Designing a minibinder against a DUF2846 domain-containing protein

The target is a DUF2846 domain-containing protein from Pseudomonadota, or possibly one domain of it.

Target sequence: MKNVITIIATSMLCSCGFMTPAKQYPGDSLGADDIAVIQSFVGTPFADDYHATIIGYTKIEPNGSGERKEFGLPGFTDYPSEIHVLPGEYEIQVYCFKGFSSHRPKKTLTLQAGQTYLLKCDVRNDQAFIGVNSQPK

The starting binder is a helical protein of 70 residues: SRRRMIRIMRRLRRVLRREFRRRVFGEEDEEEDEDEDDPEYRAILAFVAGLSVDEIEAGIHFLNVWLKQQ

This is the structural model for those sequences.
């Protein structure tokens, strides 16, 4: 009981500070040639396309361990549609939604500096896949 | 009409958010300023009552997209 009340109160006190900056790496901002950009596709309402937002990722380190970063609280915050990361291997989770349907597919990608990766939801037979399209900065 | 549709969708989103808070966080929904006898409101309540938590969440995000483009 007290732990739940404390969590709720703490969240309320910090709610105005819950912003998802594009920059997901420490230190000074780097130039486009030194980072990877991940974007997600947001379609028009009532189109057949599912909308995609980035809900989290895990950076995969050479030792195989990485902490998961999750964005926002379900149903309360908008997930980011663009983040900037250092080059490397990532398992990325996307929230695919359309009307009252949703999916949370994951995909592992090796991201290169100077590249922009557009993630799009591809839903077939009630299964969701992450399509990836990459382009230079 | 478009104005009526926007009003309905905002009302639906408000009900979806209230129900999500109730099911997921155990919050009480005591400060709703709605006419309990309004047929449109009652239809929205009945519809939302039949949704799963996942469907409610999807609907909130979908309506956020739709309403931003109006």

The site on the target combines loops at Val42–Phe46, Leu73–Tyr79, Gly99–Phe100 and Arg104 with the strand residues His51, Tyr95, Phe97, Ser101 and Ser102. All structures and outcomes here come from computer models and have not been checked by experiment. Each step mutates the running best, initially the starting binder, and is compared with it.

Step 1. Problem: What does p.Leu16Met/p.Phe20Tyr/p.Glu57Arg do, across helices 1 and 3? Solution: Predicted binding is far weaker. Originally Leu16 meets target Phe100, Phe20 covers target Pro74 and Gly75, and Glu57 forms a salt bridge with target Arg104 and a hydrogen bond to target Tyr79. The variant cannot be placed reliably. Charge repulsion between Arg57 and target Arg104 is a plausible cause, but it is not tested alone.

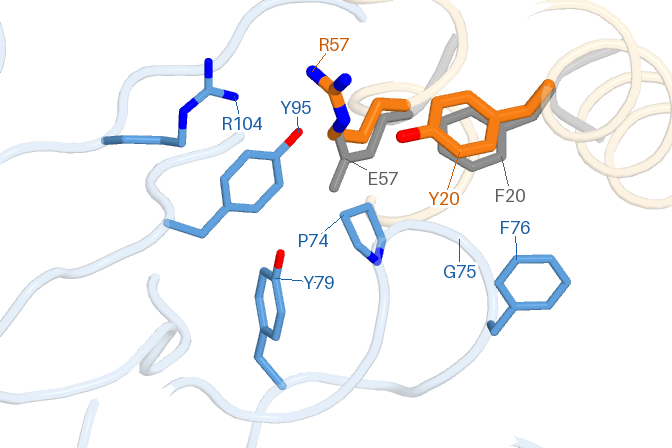
Mutations p.Glu57Arg and p.Phe20Tyr near target Pro74, Tyr79 and Arg104, with old side chains gray, new ones orange and target residues blue. In every panel, a dashed line is a polar contact in that particular model; some don't hold up in repeat predictions, and the text doesn't count them.

Step 2. Problem: How does p.Gly59Ala fare in helix 3? Solution: Predicted affinity decreases. Like glycine, Ala59 makes a backbone hydrogen bond with target Gly99. It also reaches target Phe100, which gains binder Glu55 and loses Leu16 as neighbours. Such a close approach of backbones probably leaves little room for even a methyl group.

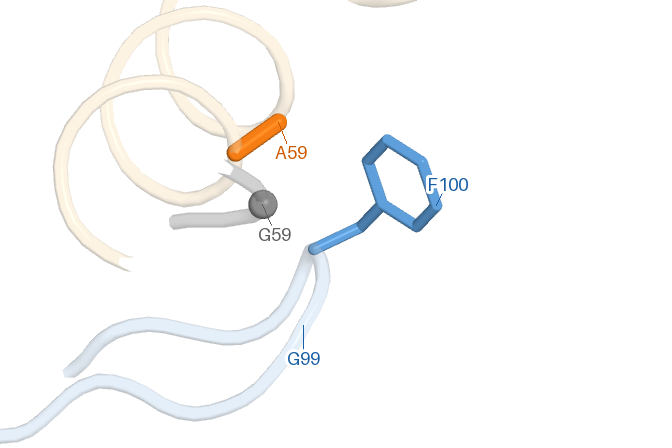
Mutation p.Gly59Ala beside target Gly99 and Phe100.

Step 3. Problem: What follows from p.Lys68Gly, near the end of helix 3? Solution: Predicted binding is essentially unchanged, and the running best stays. The salt bridge from Lys68 to target Asp78 disappears with nothing to replace it. This pair may be worth little because water competes for both charges.

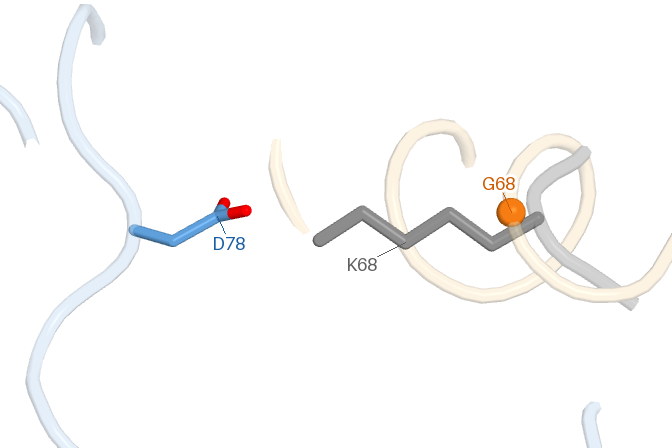
Mutation p.Lys68Gly with target Asp78.

Step 4. Problem: How does p.Phe47Trp/p.Asp54Val/p.Gln69Arg affect the complex, from helices 2 and 3? Solution: It is predicted to destabilize the complex severely. Beforehand, Phe47 lies against target Phe100, Asp54 grazes target Tyr95 and Ser102, and Gln69 meets target Pro45. Tryptophan might crowd its pocket, but with no dependable model of the new complex, no single cause can be assigned.

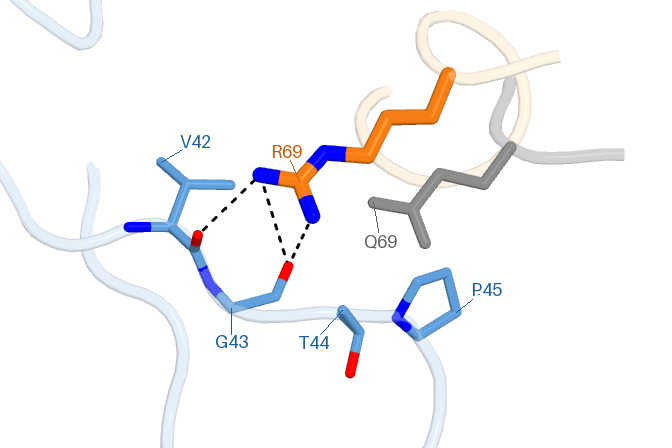
Mutation p.Gln69Arg beside the target loop from Val42 to Pro45.

Step 5. Problem: What does p.Leu16Met do alone in helix 1? Solution: The variant is a poorer predicted binder. Methionine keeps leucine's contact with target Phe100, and binder Glu55 joins it there, but binder Phe62 leaves target His51 and Lys98. The longer, unbranched side chain may disturb how helix 3 sits.

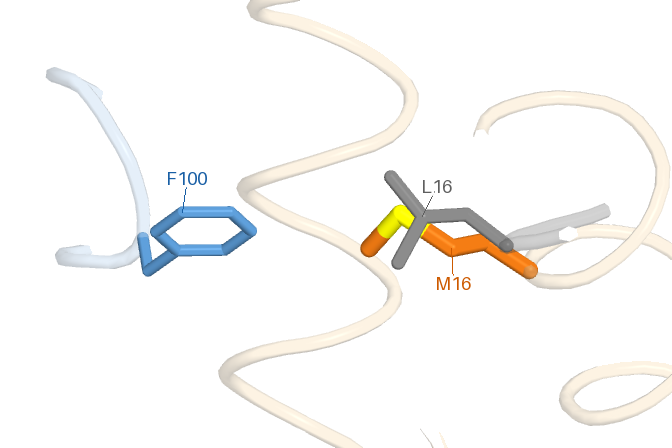
Mutation p.Leu16Met next to target Phe100.

Step 6. Problem: What is the effect of p.Leu12Gln, one turn earlier in helix 1? Solution: There is a predicted loss. Both residues only brush target Phe100, so the contacts do not explain it. A polar amide may be ill suited to these nonpolar surroundings.

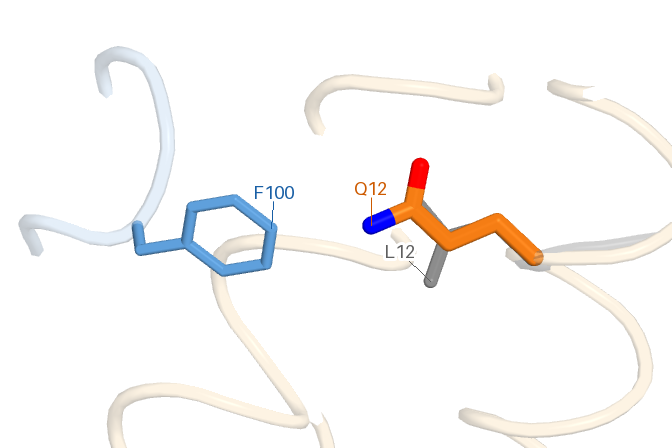
Mutation p.Leu12Gln near target Phe100, with the old binder overlaid on the new pose.

Step 7. Problem: How does p.Gly59Arg fare in helix 3? Solution: Predicted affinity decreases sharply. In place of glycine's backbone pairing with target Gly99, arginine hydrogen bonds to target Tyr95 and Ser102 and the backbones of Gly99 and Ser101. The whole binder shifts, however. It finds new contacts, but Leu16 and Leu51 leave target Phe100, and Arg21 leaves target Phe76. Together with step 2, this suggests that the original fit has no space for a side chain here.

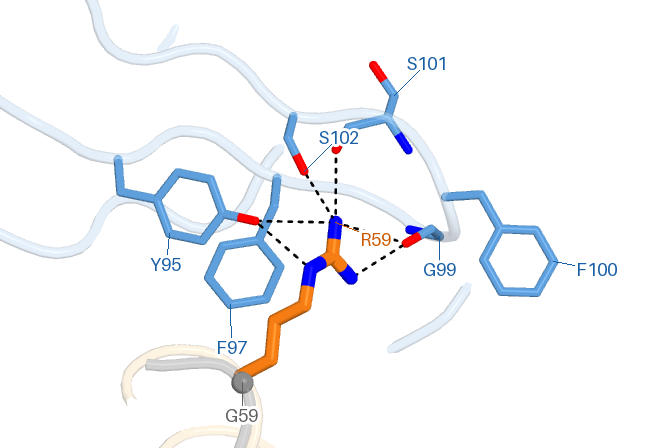
Mutation p.Gly59Arg among target Tyr95, Phe97, Gly99, Ser101 and Ser102, with the old binder overlaid on the new pose.

Step 8. Problem: What comes of p.Leu16Ala/p.Phe20Thr/p.Phe47Leu in helices 1 and 2? Solution: The predicted loss is large. Ala16 and Leu47 no longer reach target Phe100, while Thr20 skims target Pro74 where phenylalanine covered both Pro74 and Gly75. Binder Ala58 and Phe62 also lose contacts. Shrinking these side chains together probably leaves gaps, though their individual shares are unknown.

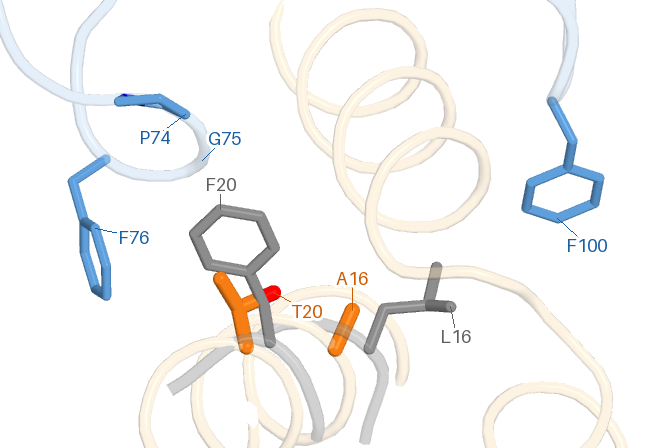
Mutations p.Phe20Thr and p.Leu16Ala with target Pro74, Gly75, Phe76 and Phe100.

Step 9. Problem: What does p.Phe62Trp do in the middle of helix 3? Solution: Predicted binding is stronger, and this becomes the running best. Tryptophan retains phenylalanine's contacts with target Lys98 and Gly99 and exchanges target His51 for Phe97. Its broader ring probably fills this aromatic part of the site more fully.

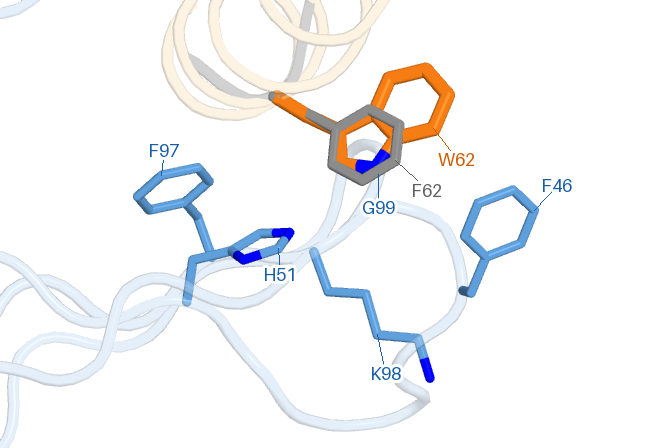
Mutation p.Phe62Trp among target Phe46, His51, Phe97, Lys98 and Gly99.

Step 10. Problem: How does the binder respond to p.Glu57Ser/p.Ala58Val/p.Ile60Gln in helix 3? Solution: It is a much poorer predicted binder. Previously Glu57 pairs with target Arg104, Ala58 nestles against target Tyr95, Phe100 and Ser101, and Ile60 grazes target Gly75. No trustworthy binding arrangement emerges afterwards. The missing charge or valine's bulk could be responsible, but the mutations cannot be separated.

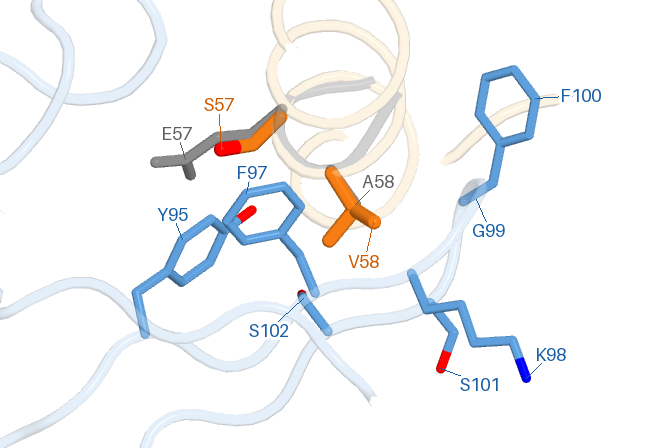
Mutations p.Ala58Val and p.Glu57Ser near target Tyr95, Phe100 and Ser101, with the variant overlaid on the earlier pose.

Step 11. Problem: What is the effect of p.Trp66Tyr, further along helix 3? Solution: Predicted affinity increases, and the mutation is carried forward. In the running best, Trp66 rests against target Pro45, whereas tyrosine reaches both Pro45 and Phe46. The smaller ring may fit better now that binder Trp62 sits one turn away.

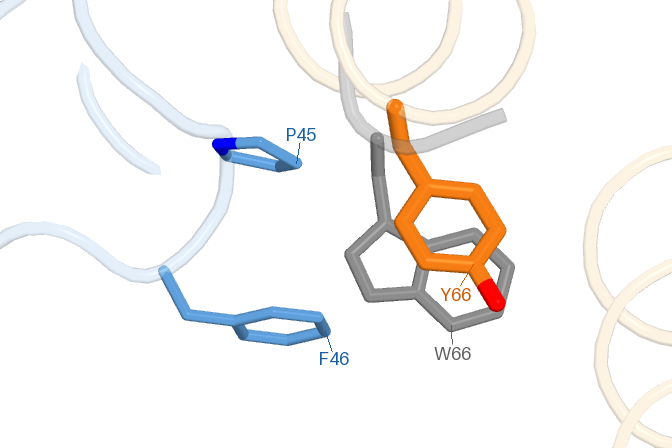
Mutation p.Trp66Tyr against target Pro45 and Phe46.

Step 12. Problem: What does p.Leu51Ile/p.His61Arg/p.Tyr66Phe do, in helix 3 and the preceding loop? Solution: It is predicted to destabilize the complex. Each replacement keeps its predecessor's nonpolar contacts, and Arg61 adds a hydrogen bond to the backbone of target Thr77. Elsewhere, binder Asn64 and Gln69 lose hydrogen bonds to target Asp78 and Gly43, and Val65 parts from target Val42. The end of helix 3 appears to loosen, though which mutation causes this is unclear.

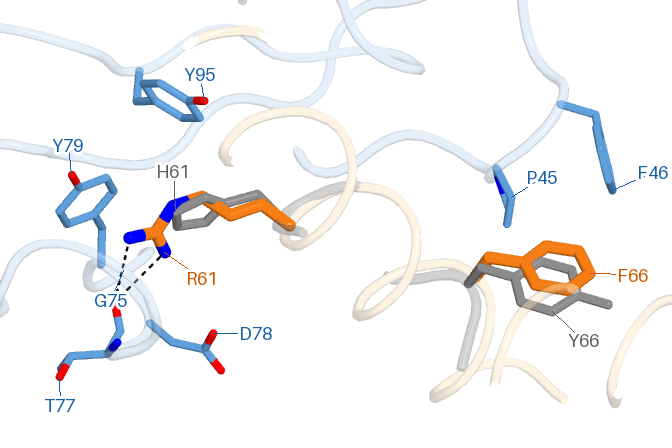
Mutations p.His61Arg and p.Tyr66Phe with target Pro45, Phe46, Thr77, Tyr79 and Tyr95.

Step 13. Problem: How does p.Leu16Ala/p.Phe25Tyr/p.Leu63Ala fare, across helices 1 and 3? Solution: There is a predicted gain, and all three enter the running best. Where Phe25 met only target Phe76, tyrosine also reaches Leu73 and Pro74 and hydrogen bonds to the Pro74 backbone. Ala16 gives up target Phe100, which binder Leu12 now contacts, and position 63 stays clear of the target. Binder Met9 gains target Phe46 and Arg21 bonds to the target Gly75 backbone, while Trp62 sheds some contacts. Tyrosine's hydroxyl is an appealing explanation, but it is not isolated.

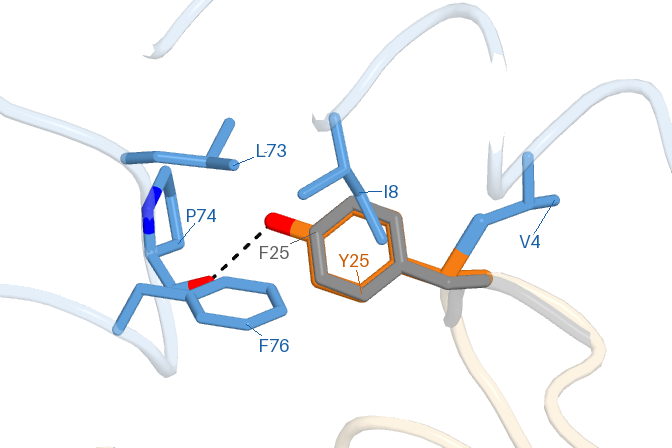
Mutation p.Phe25Tyr near target Leu73, Pro74 and Phe76, with the old binder overlaid on the new pose.

Step 14. Problem: What happens with p.Glu27Lys, in the loop after helix 1? Solution: Predicted affinity holds steady, and the mutation is not kept. Either residue only skirts target Phe76, so charge probably matters little at this edge.

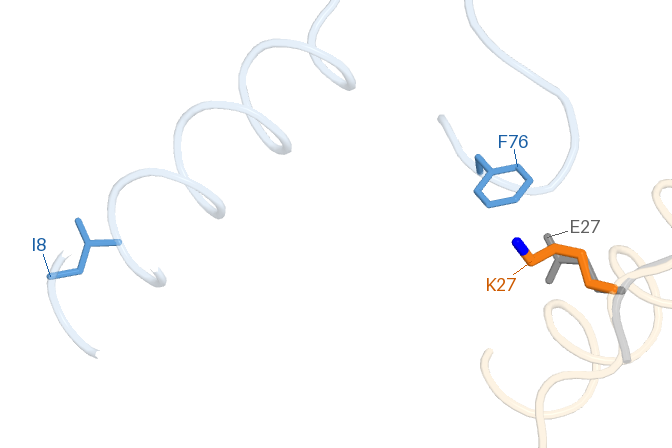
Mutation p.Glu27Lys with target Ile8 and Phe76.

Step 15. Problem: What does p.Lys68Asn do in helix 3? Solution: The variant is a comparable predicted binder, and Lys68 stays. The salt bridge to target Asp78 gives way to a faint contact. As in step 3, that bridge seems dispensable.

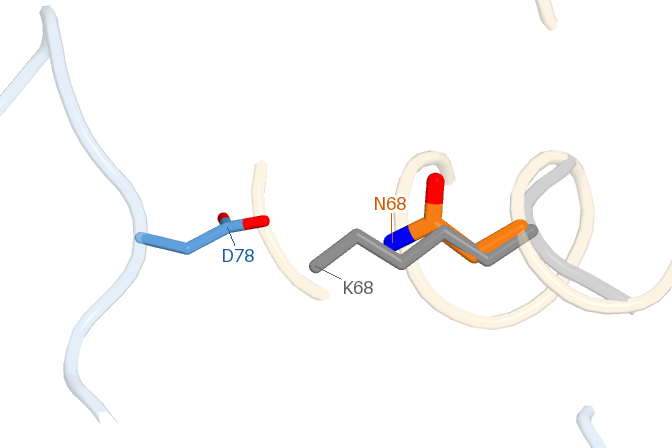
Mutation p.Lys68Asn with target Asp78.

Step 16. Problem: How does p.Arg21Lys fare in helix 1? Solution: Predicted binding is about the same, so arginine is retained. Lysine still lies along target Phe76 but lacks the hydrogen bond to the target Gly75 backbone, which apparently adds little.

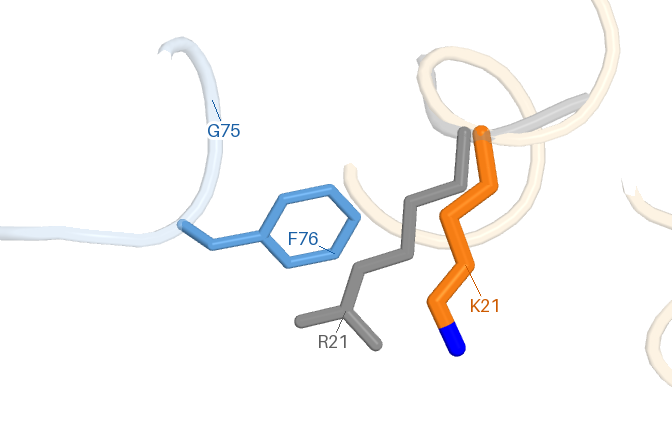
Mutation p.Arg21Lys beside target Gly75 and Phe76.

Step 17. Problem: What follows from the reversion p.Ala16Leu in helix 1? Solution: There is no clear predicted gain or loss, and alanine remains. Leucine regains target Phe100, while binder Leu12 loses it and Met9 loses target Phe46. These changes may cancel. The improvement in step 13 therefore more likely comes from Tyr25, Ala63 or both.

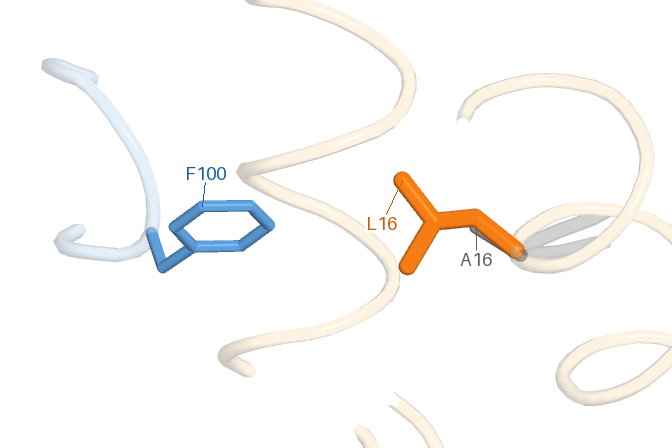
Mutation p.Ala16Leu next to target Phe100.

Step 18. Problem: What is the effect of p.Arg21Gly in helix 1? Solution: Predicted affinity hardly moves, and the running best stands. Glycine loses arginine's contacts with target Gly75 and Phe76. In agreement with step 16, this side chain seems to carry little of the interface.

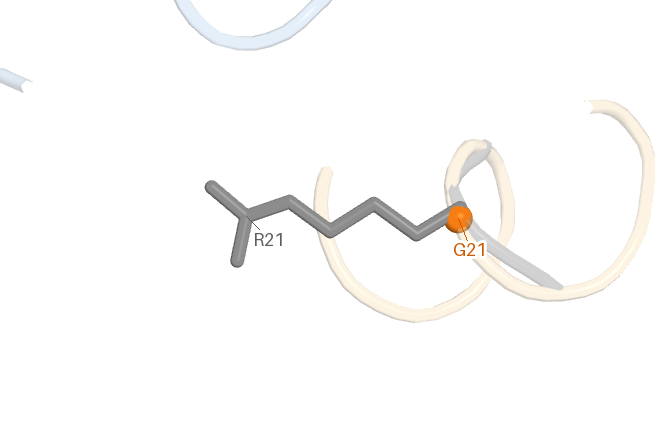
Mutation p.Arg21Gly, with the old binder overlaid on the new pose and no target residue near enough to draw.

Step 19. Problem: What does p.Met5Leu/p.Phe20Trp/p.Tyr66Met do, across helices 1 and 3? Solution: Predicted binding is much weaker. Leu5 sits closer to target Phe46 than methionine did, and Met66 keeps tyrosine's partners. Trp20, however, abandons target Pro74 and Gly75 and only brushes Phe76. Binder Met9, Arg21 and Tyr25 lose contacts too. The larger ring may unseat helix 1, although it is not tested alone.

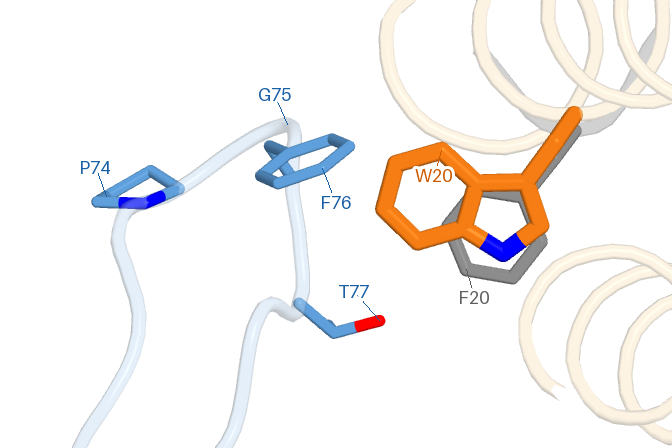
Mutation p.Phe20Trp beside the target loop from Pro74 to Thr77.

The best design comes from step 13 and carries p.Leu16Ala/p.Phe25Tyr/p.Phe62Trp/p.Leu63Ala/p.Trp66Tyr. It is a far better predicted binder than the start, with a confidently modelled interface.

Final sequence: SRRRMIRIMRRLRRVARREFRRRVYGEEDEEEDEDEDDPEYRAILAFVAGLSVDEIEAGIHWANVYLKQQ

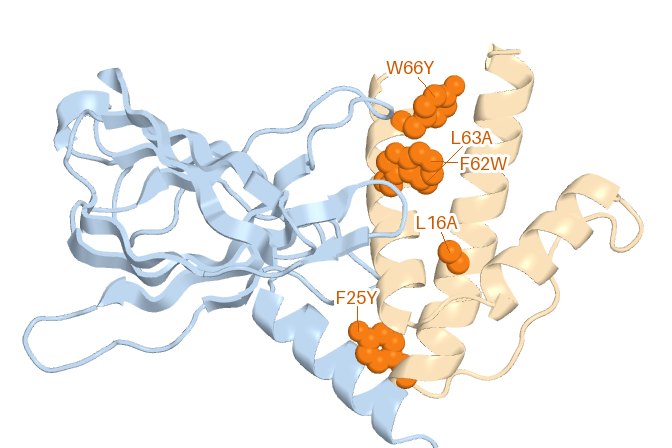
The final complex, with the target pale blue, the binder pale orange and side chains that differ from the start as orange spheres.

The predictions favor a binder whose helix 3 lies close against the target, with Gly59 pairing its backbone with target Gly99, Trp62 meeting target Phe46, Phe97 and Phe100, and Tyr66 covering target Pro45 and Phe46. They also favor nonpolar residues around target Phe100, including binder Leu12, Phe47 and Leu51, and the rings of Phe20 and Tyr25 against target Leu73–Phe76. Acidic Glu57, small Ala58 and His61 look worth keeping near target Arg104 and Tyr95. The evidence for positions 20, 25, 47, 51, 57, 58 and 61 comes only from combined mutations.

Binder positions 21, 27 and 68 tolerate the replacements tried, and position 16 accepts alanine or leucine in the final design. The models argue against adding a side chain at 59, glutamine at 12 or methionine at 16, and against gaining hydrogen bonds at the expense of the overall fit.